Student: The target is a predicted transcriptional regulator from Eggerthellaceae: MENTSLKSQVGSNIARLRTAAGIPQGSFALMVGVSRQYLIDIESGRANPTVDVLERIAGGLDIPIRALFEDF
The starting nanobody, numbered sequentially, is: QVQLVESGGGLVQPGGRLRLSCAASGFESPVRNMQWYRQSPGTERELVAAILSYFDIIDYGDSVKGRFTISRDNAKTTVYLEMNSLKPEDTATYYCSAIKRGTEYWGRGTQVTVSS

Folding the sequences together gives this model.
Amino acid sequence: MENTSLKSQVGSNIARLRTAAGIPQGSFALMVGVSRQYLIDIESGRANPTVDVLERIAGGLDIPIRALFEDF
Amino acid sequence: QVQLVESGGGLVQPGGRLRLSCAASGFESPVRNMQWYRQSPGTERELVAAILSYFDIIDYGDSVKGRFTISRDNAKTTVYLEMNSLKPEDTATYYCSAIKRGTEYWGRGTQVTVSS
């Protein structure tokens, strides 16, 4: 269980939180100013997003950035 | 109680202009992200414009870029959609939405009809 990278864990949380809010990936990518493909890569753990990008993602969901790092 | 109320819809000729307003009330703190969506009968709703105020991010759907402008007041309680160069394909119900603490809220919508 603990072999999962931080990028994969954060990406999974982003996908879970976005889906719980009912927001499609394409719409959410526009809301937070990233390409749809980049959001796909972030959520799957293939990308290494910057803190600035993570702040925008958290802002788009109106949650604190720490929520992206919780529940591992 | 949380409310989003759209206004400013109506009937307009092609090439015309409209300004939509969305007033937010009942939120415990200022709403930082607000969006406009639209939906025509028989289609899925589409994102038209979004504003994420804290980060100064404004974005538009491809079909409206250059014609529509989203803005908001200083109190962050009202969001506007300035619609210029309107086309018949812009005919739809326009909905305001906001996300607060991971929950999406919706207005009831305002009808925009573009026809001669």

Tutor: All structures and binding outcomes here are computed rather than measured.

Student: What does R101S do in CDR3, where Arg101 hydrogen-bonds through its backbone to the target's Asp62?

Tutor: It is predicted to boost binding greatly and is kept. Serine makes the same bonds. The binder's Leu52 gains contact with target Val32, while its Asn33 loses a bond to target Gly59, but these shifts don't explain so large a gain.

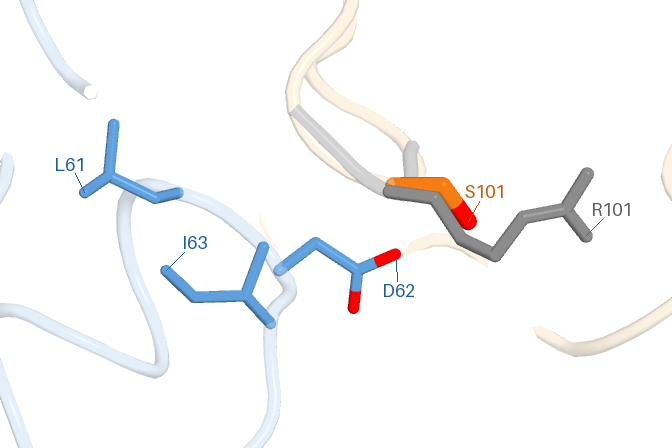
R101S near target Leu61, Asp62 and Ile63, with the old side chain gray, the new one orange and target residues blue. Dashes in these pictures mark polar contacts in a single prediction; some don't hold up in repeat predictions, and the text doesn't count them.

Student: Next door, Lys100 lies against the target's Asp62 and forms a salt bridge with it. What about K100H?

Tutor: Predicted affinity falls sharply. Histidine only grazes Asp62, and the binder's Asn33, Leu52 and Ile57 lose contacts too. Its shorter, mostly neutral ring may both forfeit the bridge and unsettle the fit.

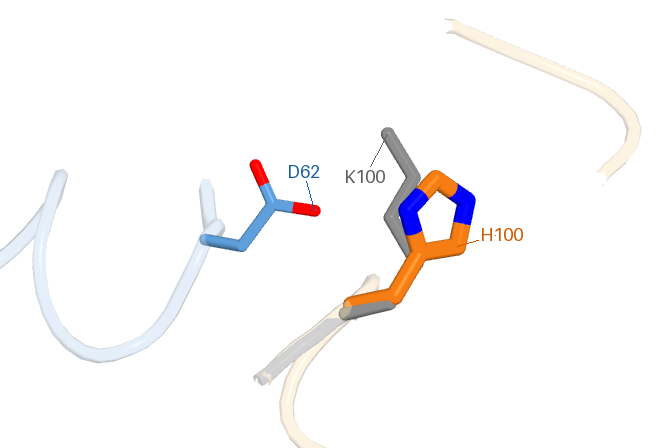
K100H beside target Asp62.

Student: And A50M in CDR2, where Ala50 rests against the target's Met31?

Tutor: That is predicted to destabilize the complex severely. No reliable binding arrangement emerges, so there are no new contacts to interpret. Methionine probably needs more room than this spot offers.

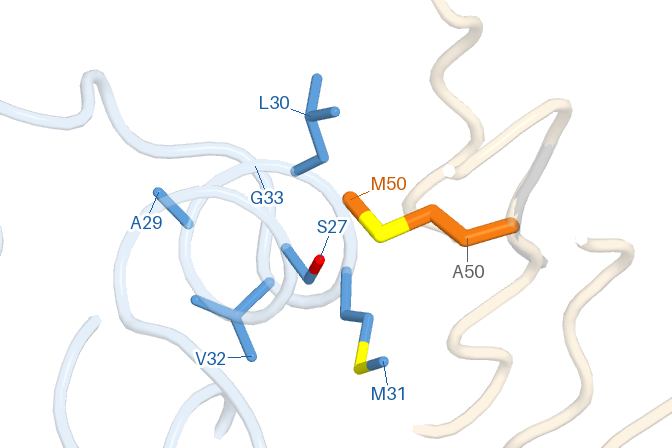
A50M overlaid on the earlier design's pose, near target Leu30, Met31 and Val32.

Student: Ser101 holds the target's Asp62 through its backbone. How does S101Q compare?

Tutor: Predicted affinity holds steady, so serine stays. Glutamine keeps the same bonds, which fits a contact that needs no particular side chain.

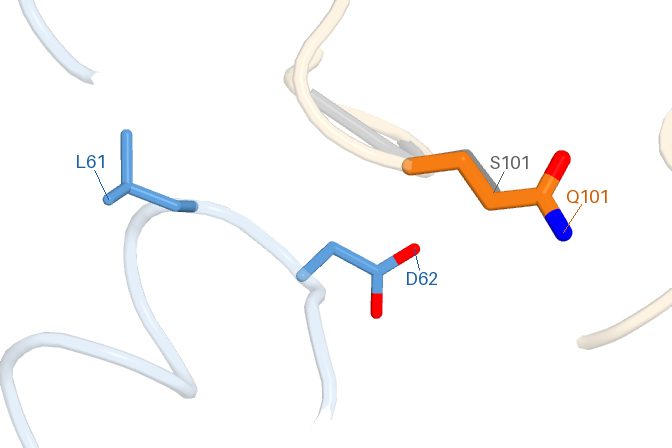
S101Q near target Leu61 and Asp62.

Student: Glu104 in CDR3 only brushes the target's Ala21, Gly22 and Ile23. What happens with E104M?

Tutor: Predicted affinity rises, making this the best design so far. Methionine settles against Ile23, though the binder's Asn33 loses some packing with target Gly60. A flexible, nonpolar side chain likely suits this hydrophobic patch better than a carboxylate.

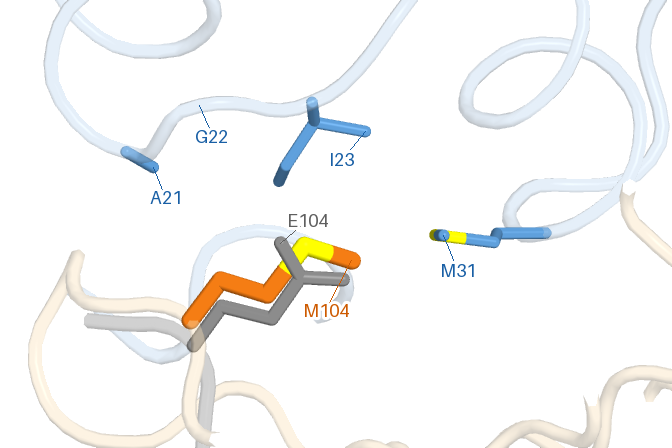
E104M near target Ala21, Gly22, Ile23 and Met31.

Student: Consider D59P/T103V. In CDR2, Asp59 contacts the target's Leu30, and in CDR3, Thr103 skims its Ala21.

Tutor: Predicted binding is essentially unchanged, and neither swap is kept. Proline meets target Leu30 and Met31, while valine finds no lasting partner. The binder's Asn33, Tyr37 and Leu47 gain contacts as its Ala50 and Leu52 lose some, perhaps an even trade.

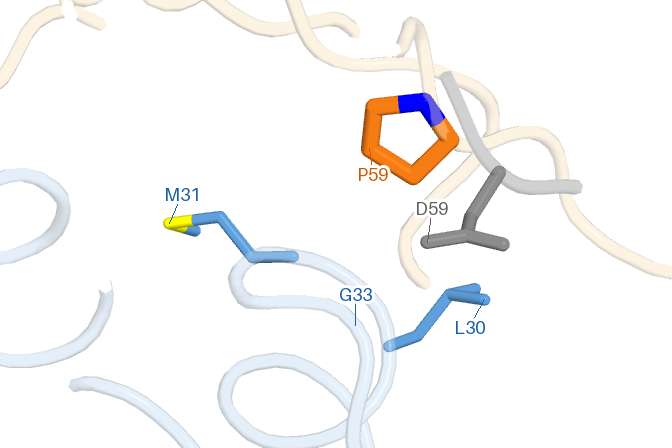
D59P near target Leu30, Met31 and Gly33.

Student: What about L52N/S101R? Leu52 in CDR2 covers the target's Val32, Gly59 and Gly60, and Ser101 bonds to its Asp62.

Tutor: The pair is predicted to diminish binding. Asparagine trades that packing for a hydrogen bond to Gly59's backbone, and arginine keeps the Asp62 bonds. Lost hydrophobic contact may hurt, but arginine also fared worse than serine in the starting design, so either could be responsible.

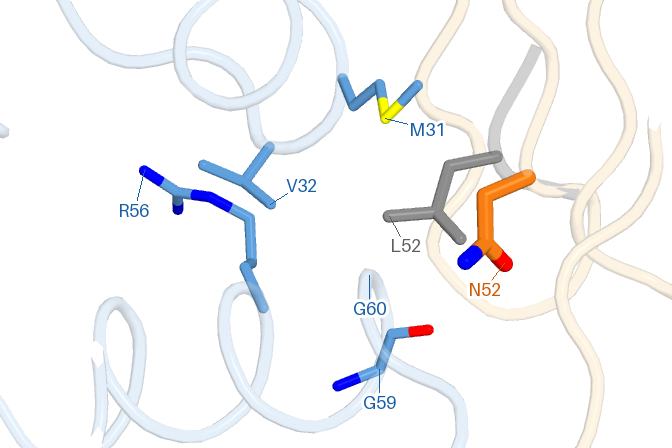
L52N near target Val32, Gly59 and Gly60.

Student: And D59P alone, replacing the aspartate that touches the target's Leu30?

Tutor: Predicted affinity stays level, and Asp59 remains. Proline again reaches Leu30 and Met31, with the same gains and losses nearby. That reshuffling therefore comes from proline, and T103V apparently added little.

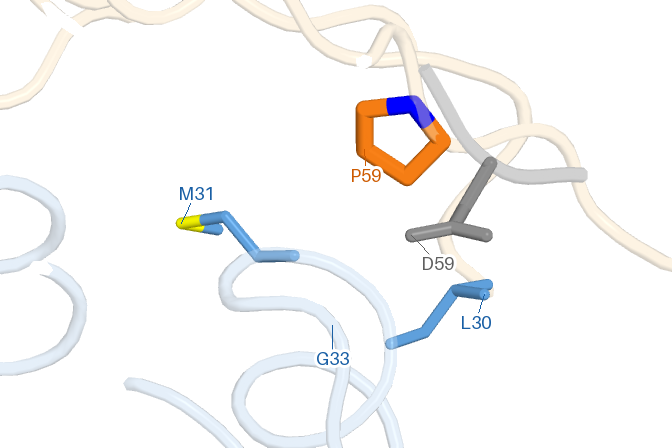
D59P beside target Leu30, Met31 and Gly33.

Student: How does L52F/Y54R fare in CDR2? Leu52 contacts the target's Val32, Gly59 and Gly60, while Tyr54 has no consistent partner.

Tutor: It is predicted to destabilize the complex, despite a new salt bridge from Arg54 to target Glu55. Phenylalanine keeps both glycines but loses Val32, and the binder's Ile57 shifts from target Arg56 toward Gly33. The ring may fit less well than leucine, though the swaps can't be separated.

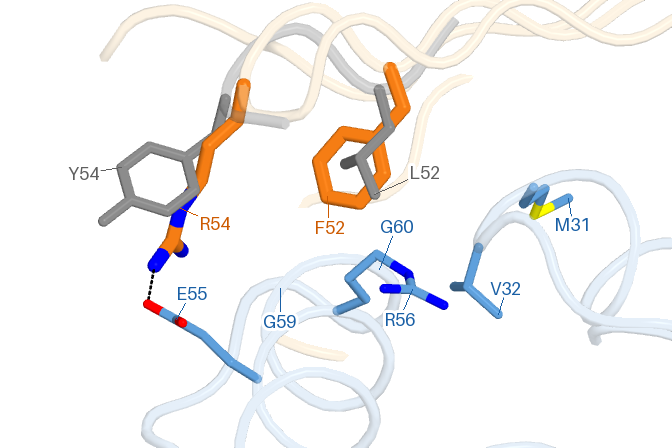
L52F/Y54R near target Val32, Glu55, Arg56, Gly59 and Gly60.

Student: Ile99 in CDR3 nestles among the target's Ile23, Met31 and Leu61. What does I99F do?

Tutor: Predicted affinity drops steeply. Phenylalanine retains Ile23 and Leu61 but exchanges Met31 for Ala21, and the binder's Ser101 loses its backbone-to-backbone bond with target Asp62. The larger, flat ring probably pushes the loop out of place.

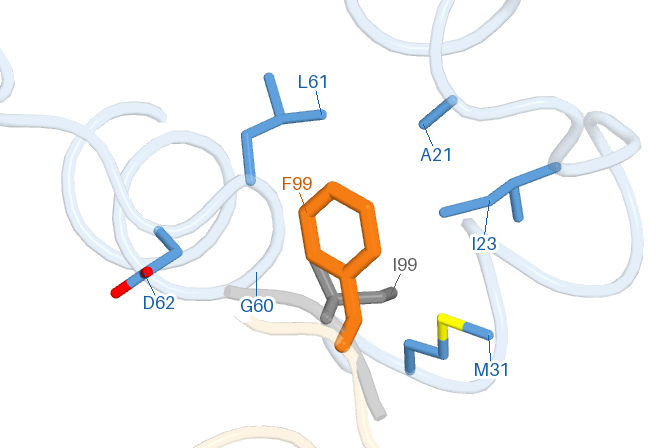
I99F among target Ala21, Ile23, Met31, Leu61 and Asp62.

Student: Take R32N/G102A. Arg32 in CDR1 has no steady contact at this stage, and Gly102 in CDR3 bonds backbone to backbone with the target's Leu61.

Tutor: Together they are predicted to stabilize the complex, and both carry forward. Asn32 also lacks a steady partner, and Ala102 keeps the bond, so the contacts don't explain the gain. Alanine might stiffen the loop, but neither swap can be credited alone.

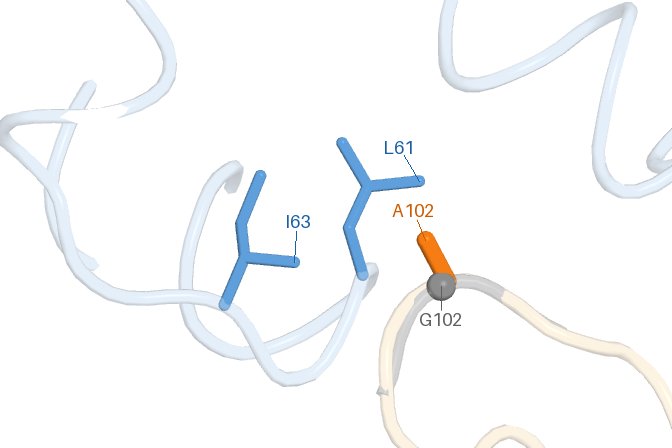
G102A near target Leu61 and Ile63.

Student: What of D59F/K100A? Asp59 touches the target's Leu30, and Lys100 makes the salt bridge to its Asp62.

Tutor: Predicted binding hardly moves, and the pair is set aside. Phenylalanine stays on Leu30, while alanine loses the bridge. The binder's Met104 gains a backbone bond to target Ala21, and its Ala50 and Leu52 lose some packing. Either these changes offset one another, or histidine's earlier problem went beyond the missing bridge.

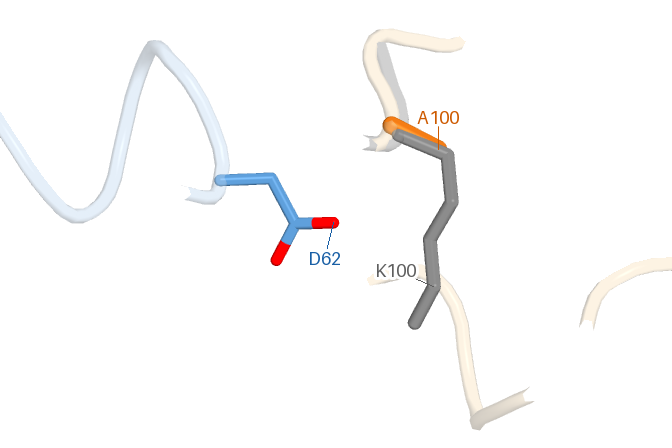
K100A beside target Asp62.

Student: And S101K, where serine now keeps a backbone hydrogen bond to the target's Asp62?

Tutor: It leaves predicted affinity about the same, so serine stays. Lysine adds a backbone-to-backbone bond with Asp62 but no salt bridge, and the binder's Leu52 slips off target Gly59. Since lysine is tolerated, length or charge alone seems unlikely to explain arginine's poorer showing.

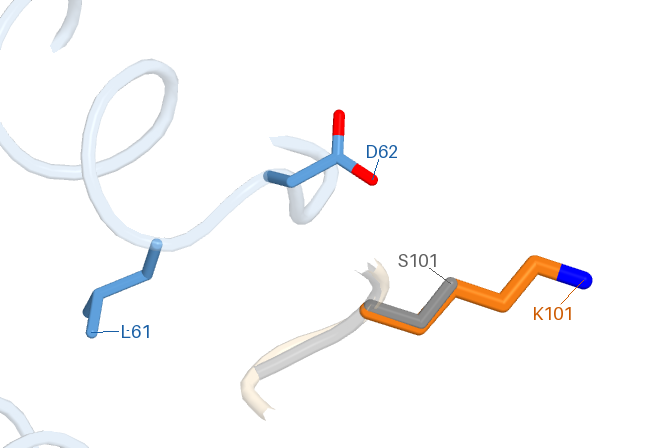
S101K near target Leu61 and Asp62.

Student: What happens with N33Q/F55N? Asn33 in CDR1 hydrogen-bonds to the backbone of the target's Gly60, and Phe55 in CDR2 lies against its Glu55 and Arg56.

Tutor: This candidate is predicted to diminish binding greatly. Glutamine touches target Met31 and Gly60 without the bond, Asn55 makes only glancing contacts, and the binder's Met104 leaves target Ile23. Losing both a polar anchor and a broad aromatic surface could explain it, in unknown shares.

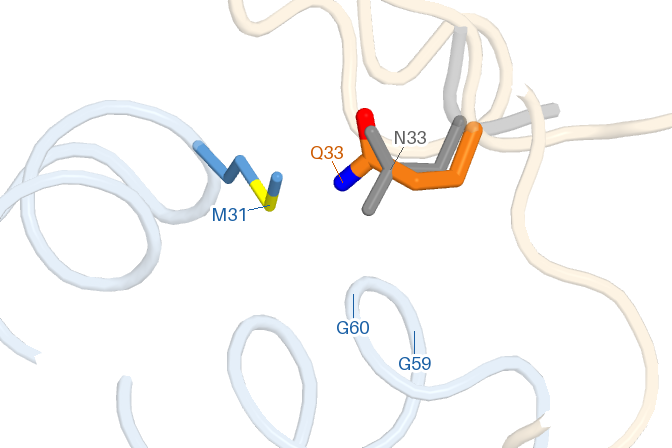
N33Q near target Met31, Gly59 and Gly60.

Student: And N33V, changing only the asparagine that bonds to the target's Gly60?

Tutor: Predicted affinity falls. Valine touches Gly60, but its side chain cannot hydrogen-bond. The binder's Leu52 also moves off both target glycines toward Met31, and its Ile57 loses target Val32. Asparagine's short amide probably helps hold this region in place.

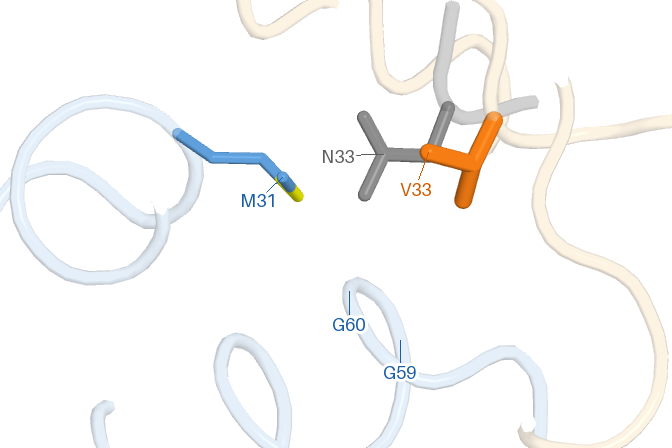
N33V beside target Met31, Gly59 and Gly60.

Student: Ile57 in CDR2 sits against the target's Val32 and Arg56. How does I57F do?

Tutor: The swap is predicted to destabilize the complex. Phenylalanine contacts target Met31, Val32 and Gly33 but gives up Arg56. Isoleucine's compact, branched shape likely spans the two target helices better.

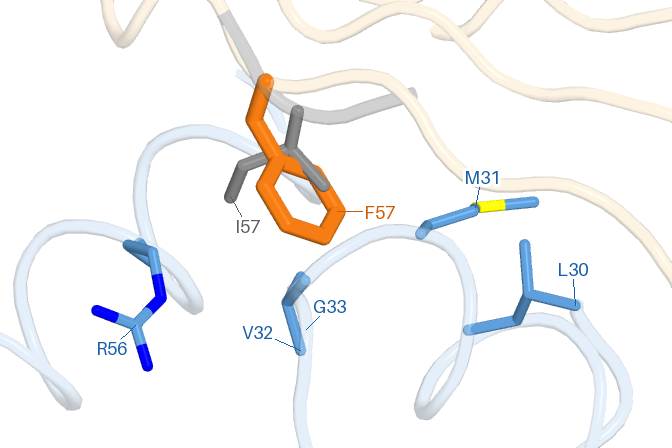
I57F near target Met31, Val32, Gly33 and Arg56.

Student: Which design is best overall?

Tutor: The one carrying R32N/R101S/G102A/E104M, predicted to bind far better than the start: QVQLVESGGGLVQPGGRLRLSCAASGFESPVNNMQWYRQSPGTERELVAAILSYFDIIDYGDSVKGRFTISRDNAKTTVYLEMNSLKPEDTATYYCSAIKSATMYWGRGTQVTVSS

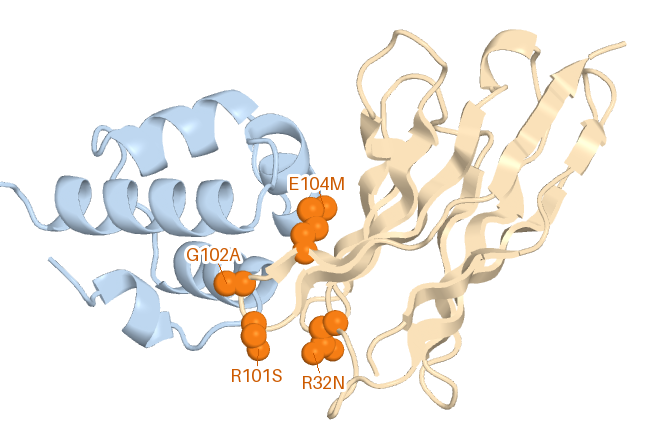
The final complex, with the target pale blue, the binder pale orange and side chains that differ from the start as orange spheres.

Student: So what does this target want from a binder?

Tutor: The predictions favor closely fitted hydrophobic contacts around the target's Met31: a small Ala50, branched Leu52, Ile57 and Ile99, and a flexible Met104 against target Ile23. The binder's Gln35 and Leu47 also line the site, though neither was varied, and its Phe55 covers target Glu55 and Arg56.

For polar contacts, they favor Asn33 bonding to target Gly60, and the CDR3 backbone at 101 and 102 pairing with target Asp62 and Leu61. Serine, glutamine and lysine all suit binder position 101, and 59 appears tolerant. Lys100 supplies a salt bridge that may be dispensable.

They disfavor methionine at binder position 50, phenylalanine at 57 or 99, histidine at 100, arginine at 101 and replacing Asn33. Both candidates that replaced Leu52 also lost predicted affinity, though each carried a second swap.